# Fitting a helical minibinder to a staphylococcal PIN domain

The surface that the binder covered was a stretch of helices and an adjoining loop, where greasy side chains lay among polar and acidic ones. It belonged to our target, a PIN domain from Staphylococcus aureus.

The target's sequence: MMAIDYNLNNTELPVEKDIFIDNNILIYLFNPNTVNDYGYSNFLSDALEKNCKLYINSQVISEFVNTLCRVSFYEYKNQNSLPPNYDYKREFRNTEYFQTVYQGALQIVSNEILPITTVSTIDLQHITSSLLYNHELLDYNDCIIVSQCLAENIAIVTHDRDIINCSENIEVYHY

The 76-residue starting binder: VEQPSFAERIEMRLEIREEMKEALEFYEGRFGEESDDDVVDEFFDRVADDSDKFFSRLKSWVRFFFLIFLKQLKKQ

Computed backbone of the complex, before any changes:
């Protein structure tokens, strides 16, 4: 059975809907480098107006912070003409530039993301072997998120086509 | 004019958020007298001084923060 997908161009959010926010949506909304958010700022505006309960977990926050740090690393190497083997852990993380980015990312999490979301705890007992072995489209991190949404009966908002087209019985909002 | 680095973009976003938070606390008693677009345009004019590519991003950040702060005020 495939996911029940709702295209947000044609679908109204229900009032007070419980919705898990995938990492790519956090990136579109809160990464200063985002050029095109595909309309997910309108999703967030509508969800807040309708008092929807927006869920995240430690995994999507970790992915968000790591993404910002990695974007800064590649930009830093390019702008300073550094060699491809310039090391992330041993060289870049010691720079003042990294400290600014890392602390800024943490401030975006604490000041922008956490005030409008509810943190949910990952329960690894929800991961089923069928998701891990039979789901060639979903990586491990996606399997965790889908498993959590199934167990808690929560919809997800994501731009990830692999989740939108997955064979699990979840509700998916997307543009 | 040289484009801001990613670190500078983060710092600018954080600064604009704080500026918006302070300004909206000042405007709290005036909600409903001006359109949301007019308020957004006023704040954008305060912070904008960069190239065309960055102007649209700044305005979207101002609009985004405006909405968030309104929602947080309603929770009180």
């Amino acid at each position: 059975m495939m996911a029940i997908d709702y295209n947000l161009n044609n679908t109204e959010l229900p009032v007070e809907k419980d919705i898990f926010i995938d990492n790519n949506i956090l990136i579109y909304l809160f990464n200063p480098n985002t050029v095109n958010d595909y309309g997910y700022s309108n999703f967030l505006s509508d969800a807040l107006e309708k008092n929807c309960k927006l869920y995240i977990n430690s995994q999507v926050i970790s992915e968000f912070v790591n993404t910002l740090c990695r974007v800064s690393f590649y930009e830093y190497k390019n702008q300073n003409s550094l060699p491809p083997n310039y090391d992330y852990k041993r060289e870049f993380r010691n720079t003042e530039y990294f400290q600014t980015v890392y602390q800024g990312a943490l401030q975006i999490v604490s000041n922008e993301i956490l005030p409008i979301t509810t943190v949910s705890t990952i329960d690894l007992q929800h991961i089923t072997s069928s998701l891990l072995y039979n789901h060639e489209l979903l990586d491990y991190n996606d399997c965790i998120i889908v498993s959590q949404c199934l167990a808690e009966n929560i919809a997800i908002v994501t731009h990830d086509r692999d989740i939108i087209n997955c064979s699990e019985n979840i509700e998916v909002y997307h543009y | 004019v040289e484009q801001p680095s990613f670190a500078e973009r983060i710092e600018m976003r954080l600064e604009i958020r704080e500026e918006m938070k302070e300004a909206l606390e000042f405007y709290e008693g005036r909600f409903g007298e001006e359109s949301d677009d007019d308020v957004v345009d006023e704040f954008f004019d305060r912070v904008a001084d960069d190239s065309d590519k960055f102007f649209s991003r700044l305005k979207s950040w101002v609009r985004f923060f405006f909405l968030i702060f309104l929602k947080q005020l309603k929770k009180q």

Every structure here was computed, and every effect reflects a model's assessment of the interface, with nothing measured. In each round, a script made replacements in the incumbent, the best design up to that point. They came in pairs, which limited what we could attribute to either.

## The footprint of helices 1 and 3

In the first round, with R57I/S60H, the model expected binding to rise. Both sites lay on the binder's helix 3. Arg57 had only grazed the target's loop, whereas isoleucine rested against its Asn33 and Val35. Ser60 had lacked a steady partner, whereas histidine reached the target's Thr34, Val35 and Asp37. Better coverage of the loop probably helped, and both replacements were kept.

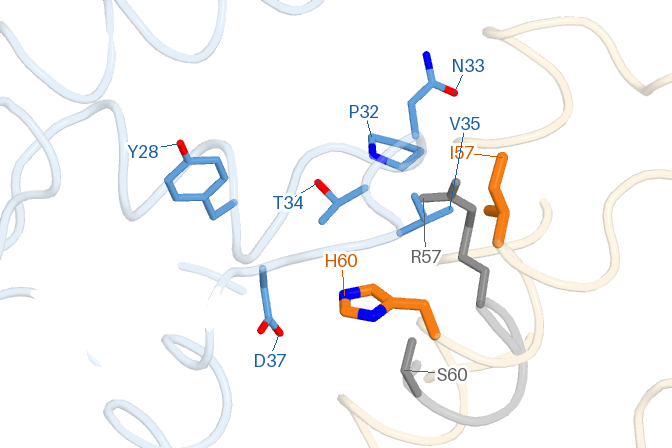
R57I/S60H beside target residues Pro32 to Val35 and Asp37, with old side chains gray, new ones orange and the target's residues blue. In every panel, a dashed line is a polar contact in that particular model; the discussion ignores those that don't recur across predictions.

Next, F6Y/F64V was predicted to stabilize the complex. On helix 1, tyrosine retained most of phenylalanine's contacts, including the target's Val71 and Val101, and added a hydrogen bond to its Asn31. On helix 3, the smaller Val64 kept only the target's Phe30, giving up Leu29, Ser41 and Leu44. Meanwhile, the binder's His60 gained hydrogen bonds to the target's Asp37 and Tyr28 backbone, perhaps because it had more room. This became the incumbent.

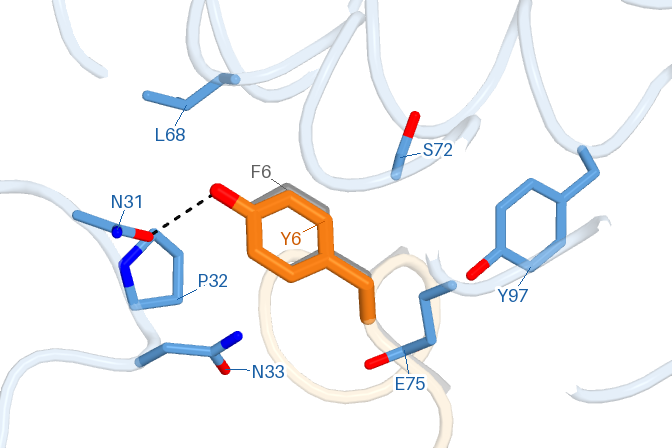
F6Y among target residues including Asn31, Asn33, Ser72 and Tyr97.

With L67I/K71H applied, predicted binding was enhanced. Further along helix 3, Ile67 added the target's Ser41 to leucine's contacts with Leu44 and Ser45. His71 stayed against the target's Leu48 but lost lysine's hydrogen bonds to that residue's backbone and to Asn51. A closer fit may have outweighed those bonds, and the pair was carried forward.

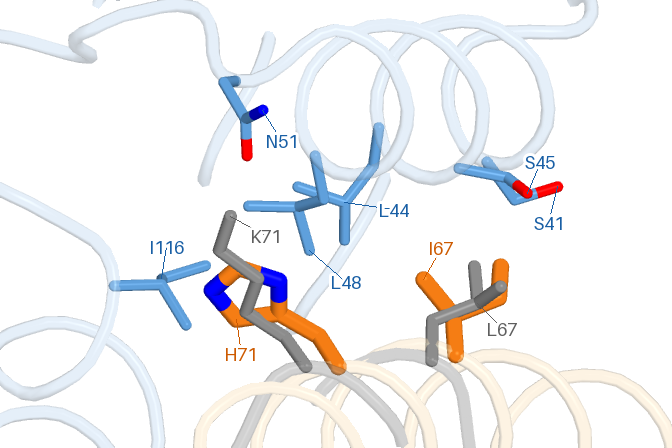
L67I/K71H near target residues Ser41, Leu44, Ser45, Leu48 and Asn51.

## Around the target's Phe30, Asn31 and Glu112

Judged against that incumbent, the R17Y/V64S variant had a looser modelled hold. On helix 1, Tyr17 preserved arginine's hydrogen bond to the target's Asn111 backbone and its contact with Glu112. Ser64, however, hardly reached the target's Phe30. Losing a nonpolar partner for that ring seemed the likelier cost, and the variant was dropped.

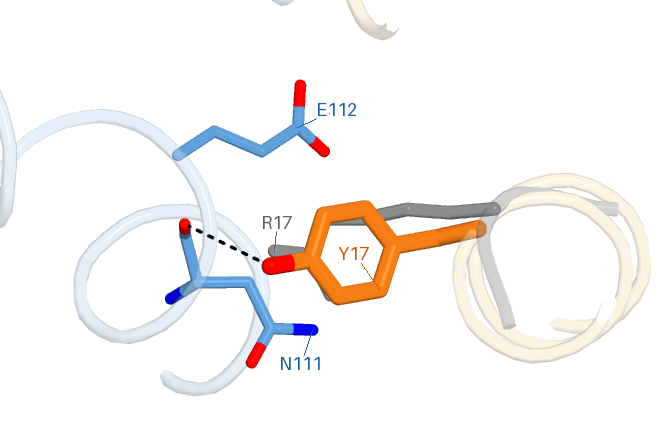
R17Y beside the target's Asn111 and Glu112.

Predicted affinity following Y6R/R13E turned out far lower. The model could not place this binder reliably, so we had no new contacts to read. The binder's Tyr6 had occupied a partly nonpolar pocket, while its Arg13 had formed a salt bridge with the target's Glu112. Putting charge into the pocket and facing acid with acid were both plausible liabilities. The incumbent stayed.

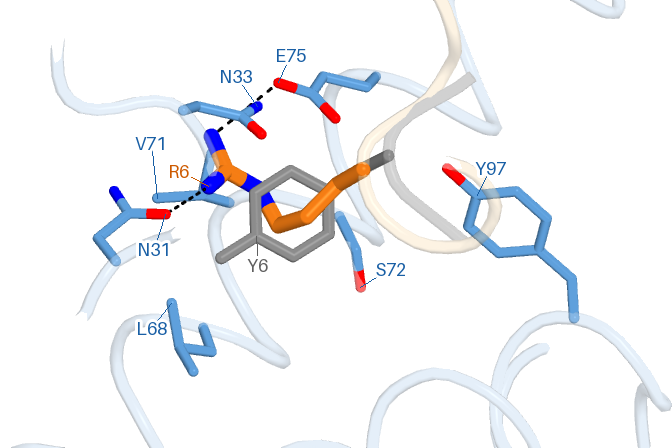
Y6R with target residues including Asn31, Val71, Glu75 and Tyr97.

## The target's Ser41 helix and the opposite flank

For E11Y/I67T, the model expected binding to fall. Glu11, on helix 1, had touched the target's Thr100; tyrosine also reached Gly104 and hydrogen-bonded to both backbones. But Thr67 lost the target's Ser41, and the binder's Arg63 lost its hydrogen bonds to Ser41 and Asn42. The smaller, more polar threonine may have weakened this flank, and neither replacement was kept.

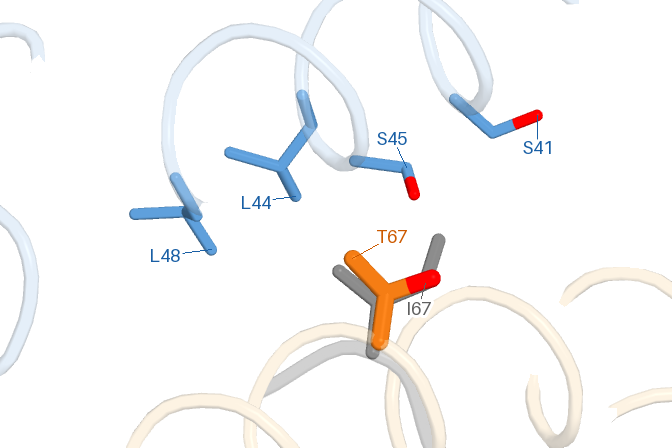
I67T facing the target's Ser41, Leu44, Ser45 and Leu48.

L14Y/V64E was computed to destabilize the complex severely, and was rejected. On helix 1, Leu14 had rested against the target's Gln107, which tyrosine only brushed. Glu64 left the target's Phe30 for Ser41 and brought its negative charge close to Asp37. Repulsion was a reasonable suspect, although the lost leucine contact could also have mattered.

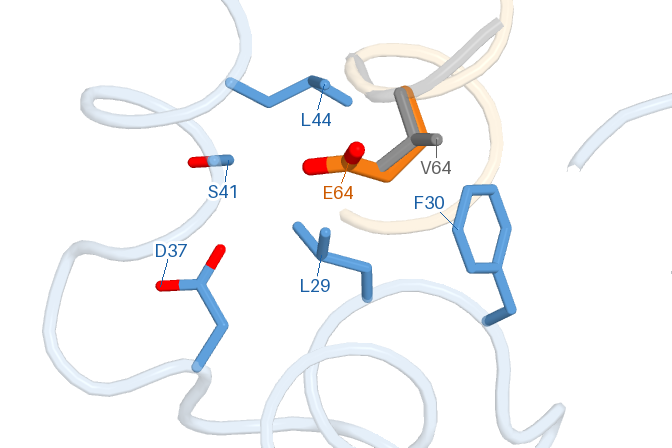
V64E near the target's Phe30, Asp37 and Ser41.

With R63Q/V64I applied, predicted binding was roughly maintained. Gln63 kept the hydrogen bond to the target's Ser41 but lost the one to Asn42. Ile64 stayed on the target's Phe30 and extended to Leu29 and Ser41, while the binder's His60 lost its bond to the target's Tyr28. Gains and losses may have cancelled, and the incumbent remained.

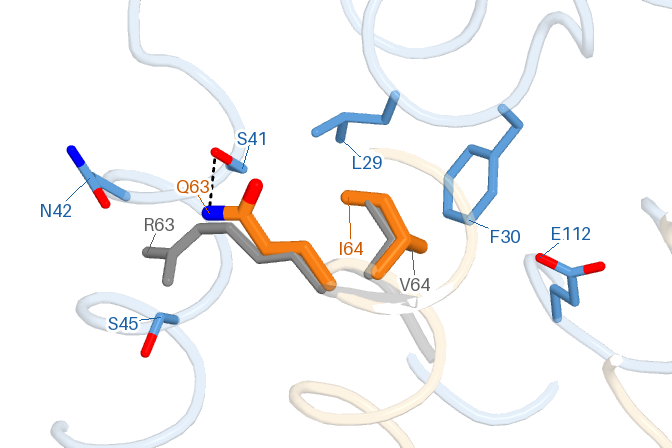
R63Q/V64I beside target residues including Leu29, Phe30, Ser41 and Asn42.

## Along the target's Pro32 loop and its neighbouring helices

Against the incumbent, the modelled hold of I10M/R17H was neither firmer nor looser. On helix 1, Met10 added the target's Val101 to isoleucine's contacts with Pro32, Gly104 and Ile108. His17 still touched the target's Glu112 but lost the hydrogen bond to Asn111. Both positions appeared tolerant, but the pair was not adopted.

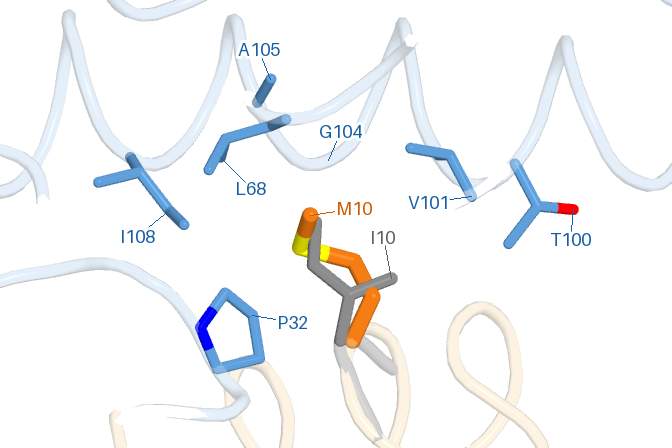
I10M among target residues including Pro32, Val101, Gly104 and Ile108.

Computed affinity following Y6F/R9M came out essentially unchanged. Phe6 gave up the hydrogen bond to the target's Asn31 and touched Leu68 instead. Met9 exchanged arginine's hydrogen bond to the target's Asn33 for packing against Pro32 and Asn33. Either ring seemed workable at binder position 6, so the hydroxyl alone may not have explained the earlier gain. We stayed with the incumbent.

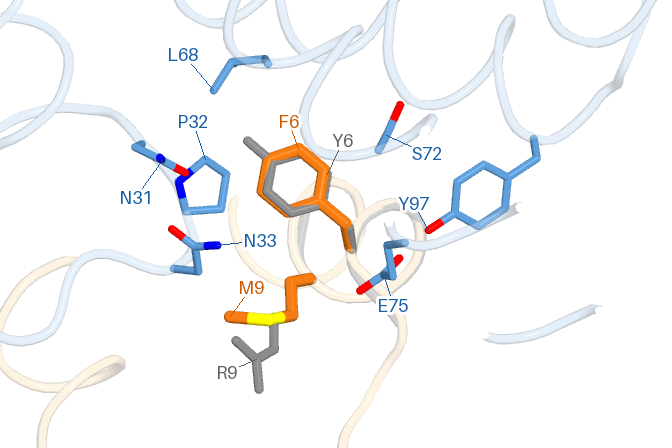
Y6F/R9M with target residues including Asn31, Pro32, Asn33 and Leu68.

For R9Y/I57V, the model expected binding to fall sharply. Tyr9 traded the hydrogen bond for contact with the target's Pro32 and Asn33, much as methionine had. The shorter Val57 lost the target's Val35 and found no steady substitute, and the binder's Arg17 shifted its contacts. Lost reach at position 57 or an awkward ring at position 9 might have contributed, though the contacts did not clearly explain so large a drop. The pair was discarded.

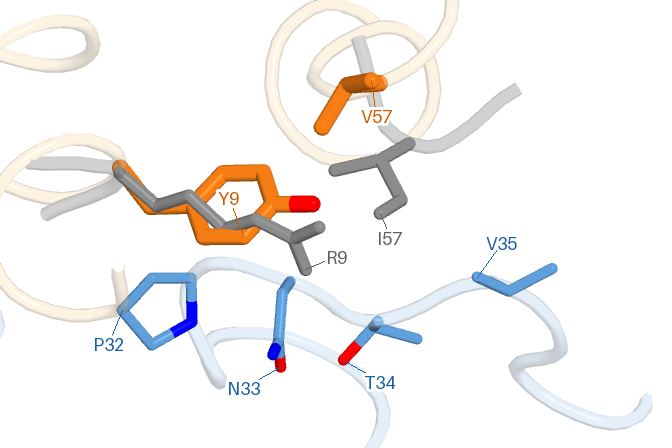
R9Y/I57V along the target's Pro32, Asn33, Thr34 and Val35.

S5T/R17Y was predicted to leave the complex about as stable as before, and was not kept. Thr5, in the loop before helix 1, touched the target's Tyr97 as serine had. Tyr17 again preserved the links to the target's Asn111 and Glu112. Its apparent harmlessness here pointed to V64S as the cause of the earlier R17Y/V64S decline.

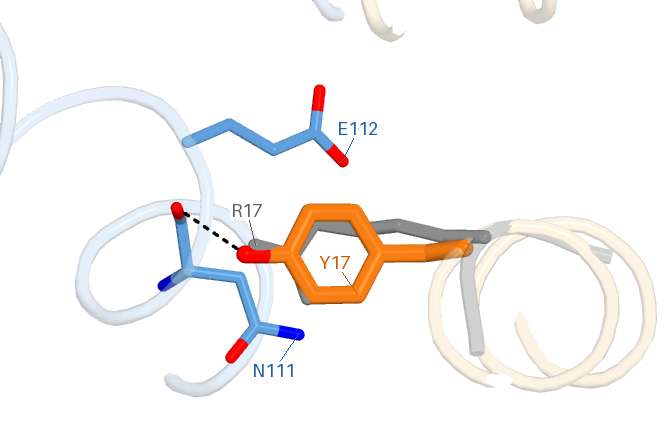
R17Y with the target's Asn111 and Glu112.

With A7I/I67K applied, predicted binding was greatly reduced. Ile7 reached the target's Val101 but lost alanine's backbone hydrogen bond to Tyr97, and the binder's neighbouring Tyr6 lost its own bond to that residue. Lys67 gained a hydrogen bond to the target's Asn42 but left Leu44. Crowding at the start of helix 1 and lost nonpolar contact on helix 3 were both possible causes. The incumbent stood.

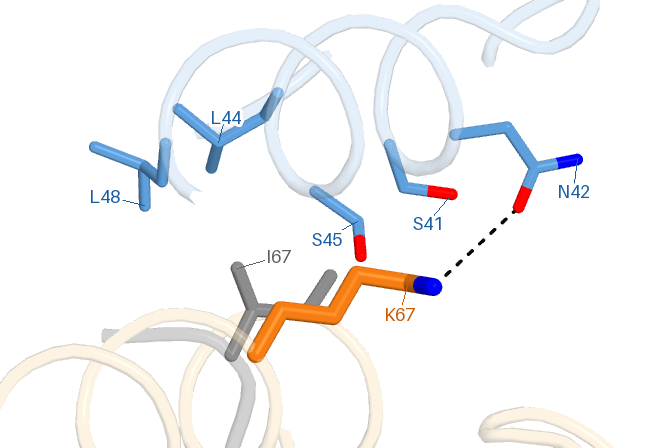
I67K near the target's Ser41, Asn42, Leu44 and Ser45.

Compared with the incumbent, R9L/I10V had a firmer modelled hold. Leu9 lay against the target's Asn33 without arginine's hydrogen bond, and Val10 kept Pro32 and Gly104 while releasing Ile108. These contacts offered no clear explanation, though more compact side chains may have let helix 1 settle better. This variant became the incumbent.

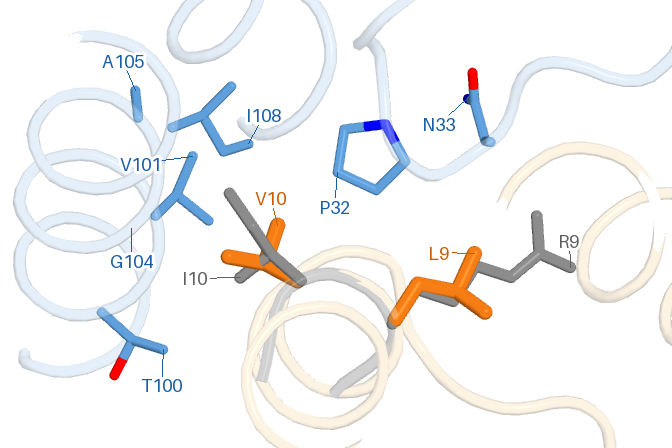
R9L/I10V beside target residues including Pro32, Asn33, Gly104 and Ile108.

Predicted affinity following R13M/E18K turned out lower. Met13 kept the target's Pro32 and added Phe30 and Ile108, but forfeited the salt bridge to Glu112, even as the binder's Arg17 formed one. Binder position 18 had no steady target contact before or after. Arginine's charge therefore seemed more useful at position 13 than extra packing, and the pair was dropped.

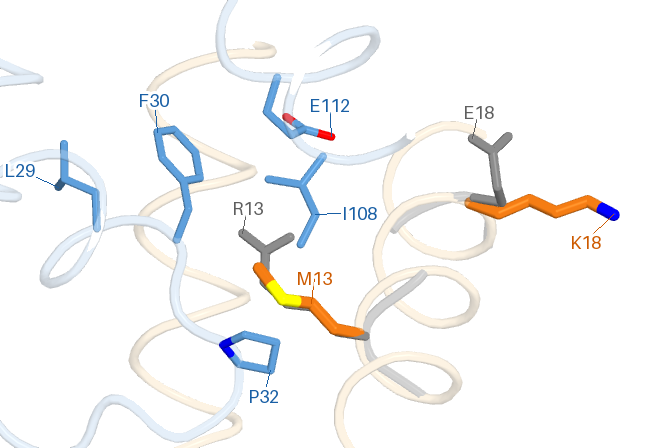
R13M/E18K with target residues including Phe30, Pro32, Ile108 and Glu112.

For S5N/F65Q, the model expected binding to fall. Asn5 still touched the target's Tyr97, and Gln65, on helix 3, merely skimmed its Glu112, as phenylalanine had. The contacts did not explain the decline, and neither replacement was retained.

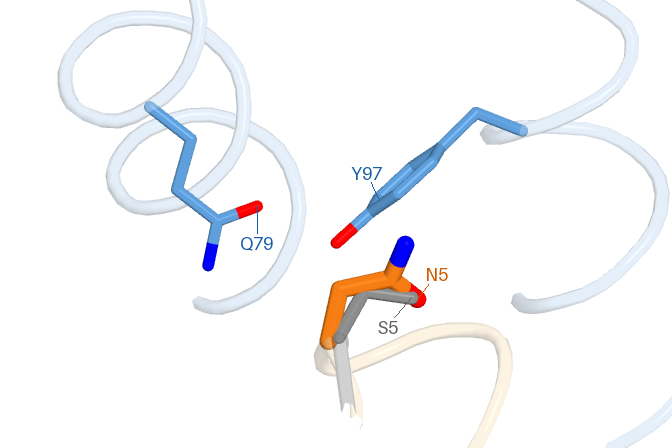
S5N beside the target's Gln79 and Tyr97.

## The whole interface

The best design overall carried F6Y/R9L/I10V/R57I/S60H/F64V/L67I/K71H. It was predicted to bind far better than the starting design, with a confidently modelled interface.

Its sequence: VEQPSYAELVEMRLEIREEMKEALEFYEGRFGEESDDDVVDEFFDRVADDSDKFFSILKHWVRVFFIIFLHQLKKQ

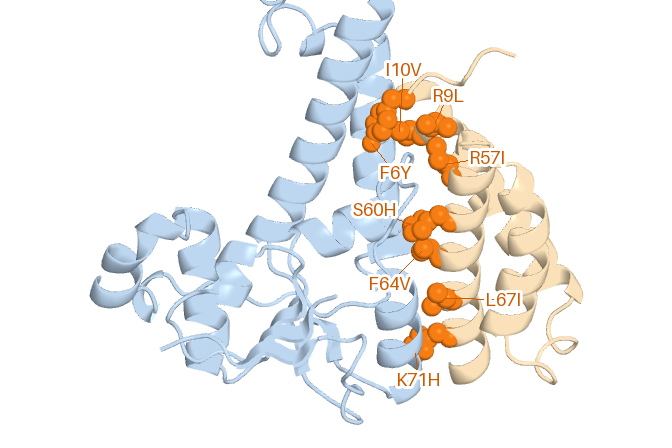
The final complex, with the target pale blue, the binder pale orange and side chains that differ from the start as orange spheres.

So what did this target want, allowing for the pairing of replacements? On the binder's helix 1, the predictions favored an aromatic ring at position 6, a small residue at 7, and leucine with valine at 9 and 10. They also favored arginine at 13, opposite the target's Glu112, while position 17 was more forgiving.

On helix 3, they favored isoleucine at 57 and histidine at 60 to cover the target's loop. Branched nonpolar residues suited position 64, against the target's Phe30, and position 67, against its Leu44, accompanied by histidine at 71.

The predictions argued against charge at binder position 6, bulk at 7, shortening 57, and polar or charged residues at 64 and 67. They particularly disfavored designs that placed an acid opposite the target's Asp37 or Glu112.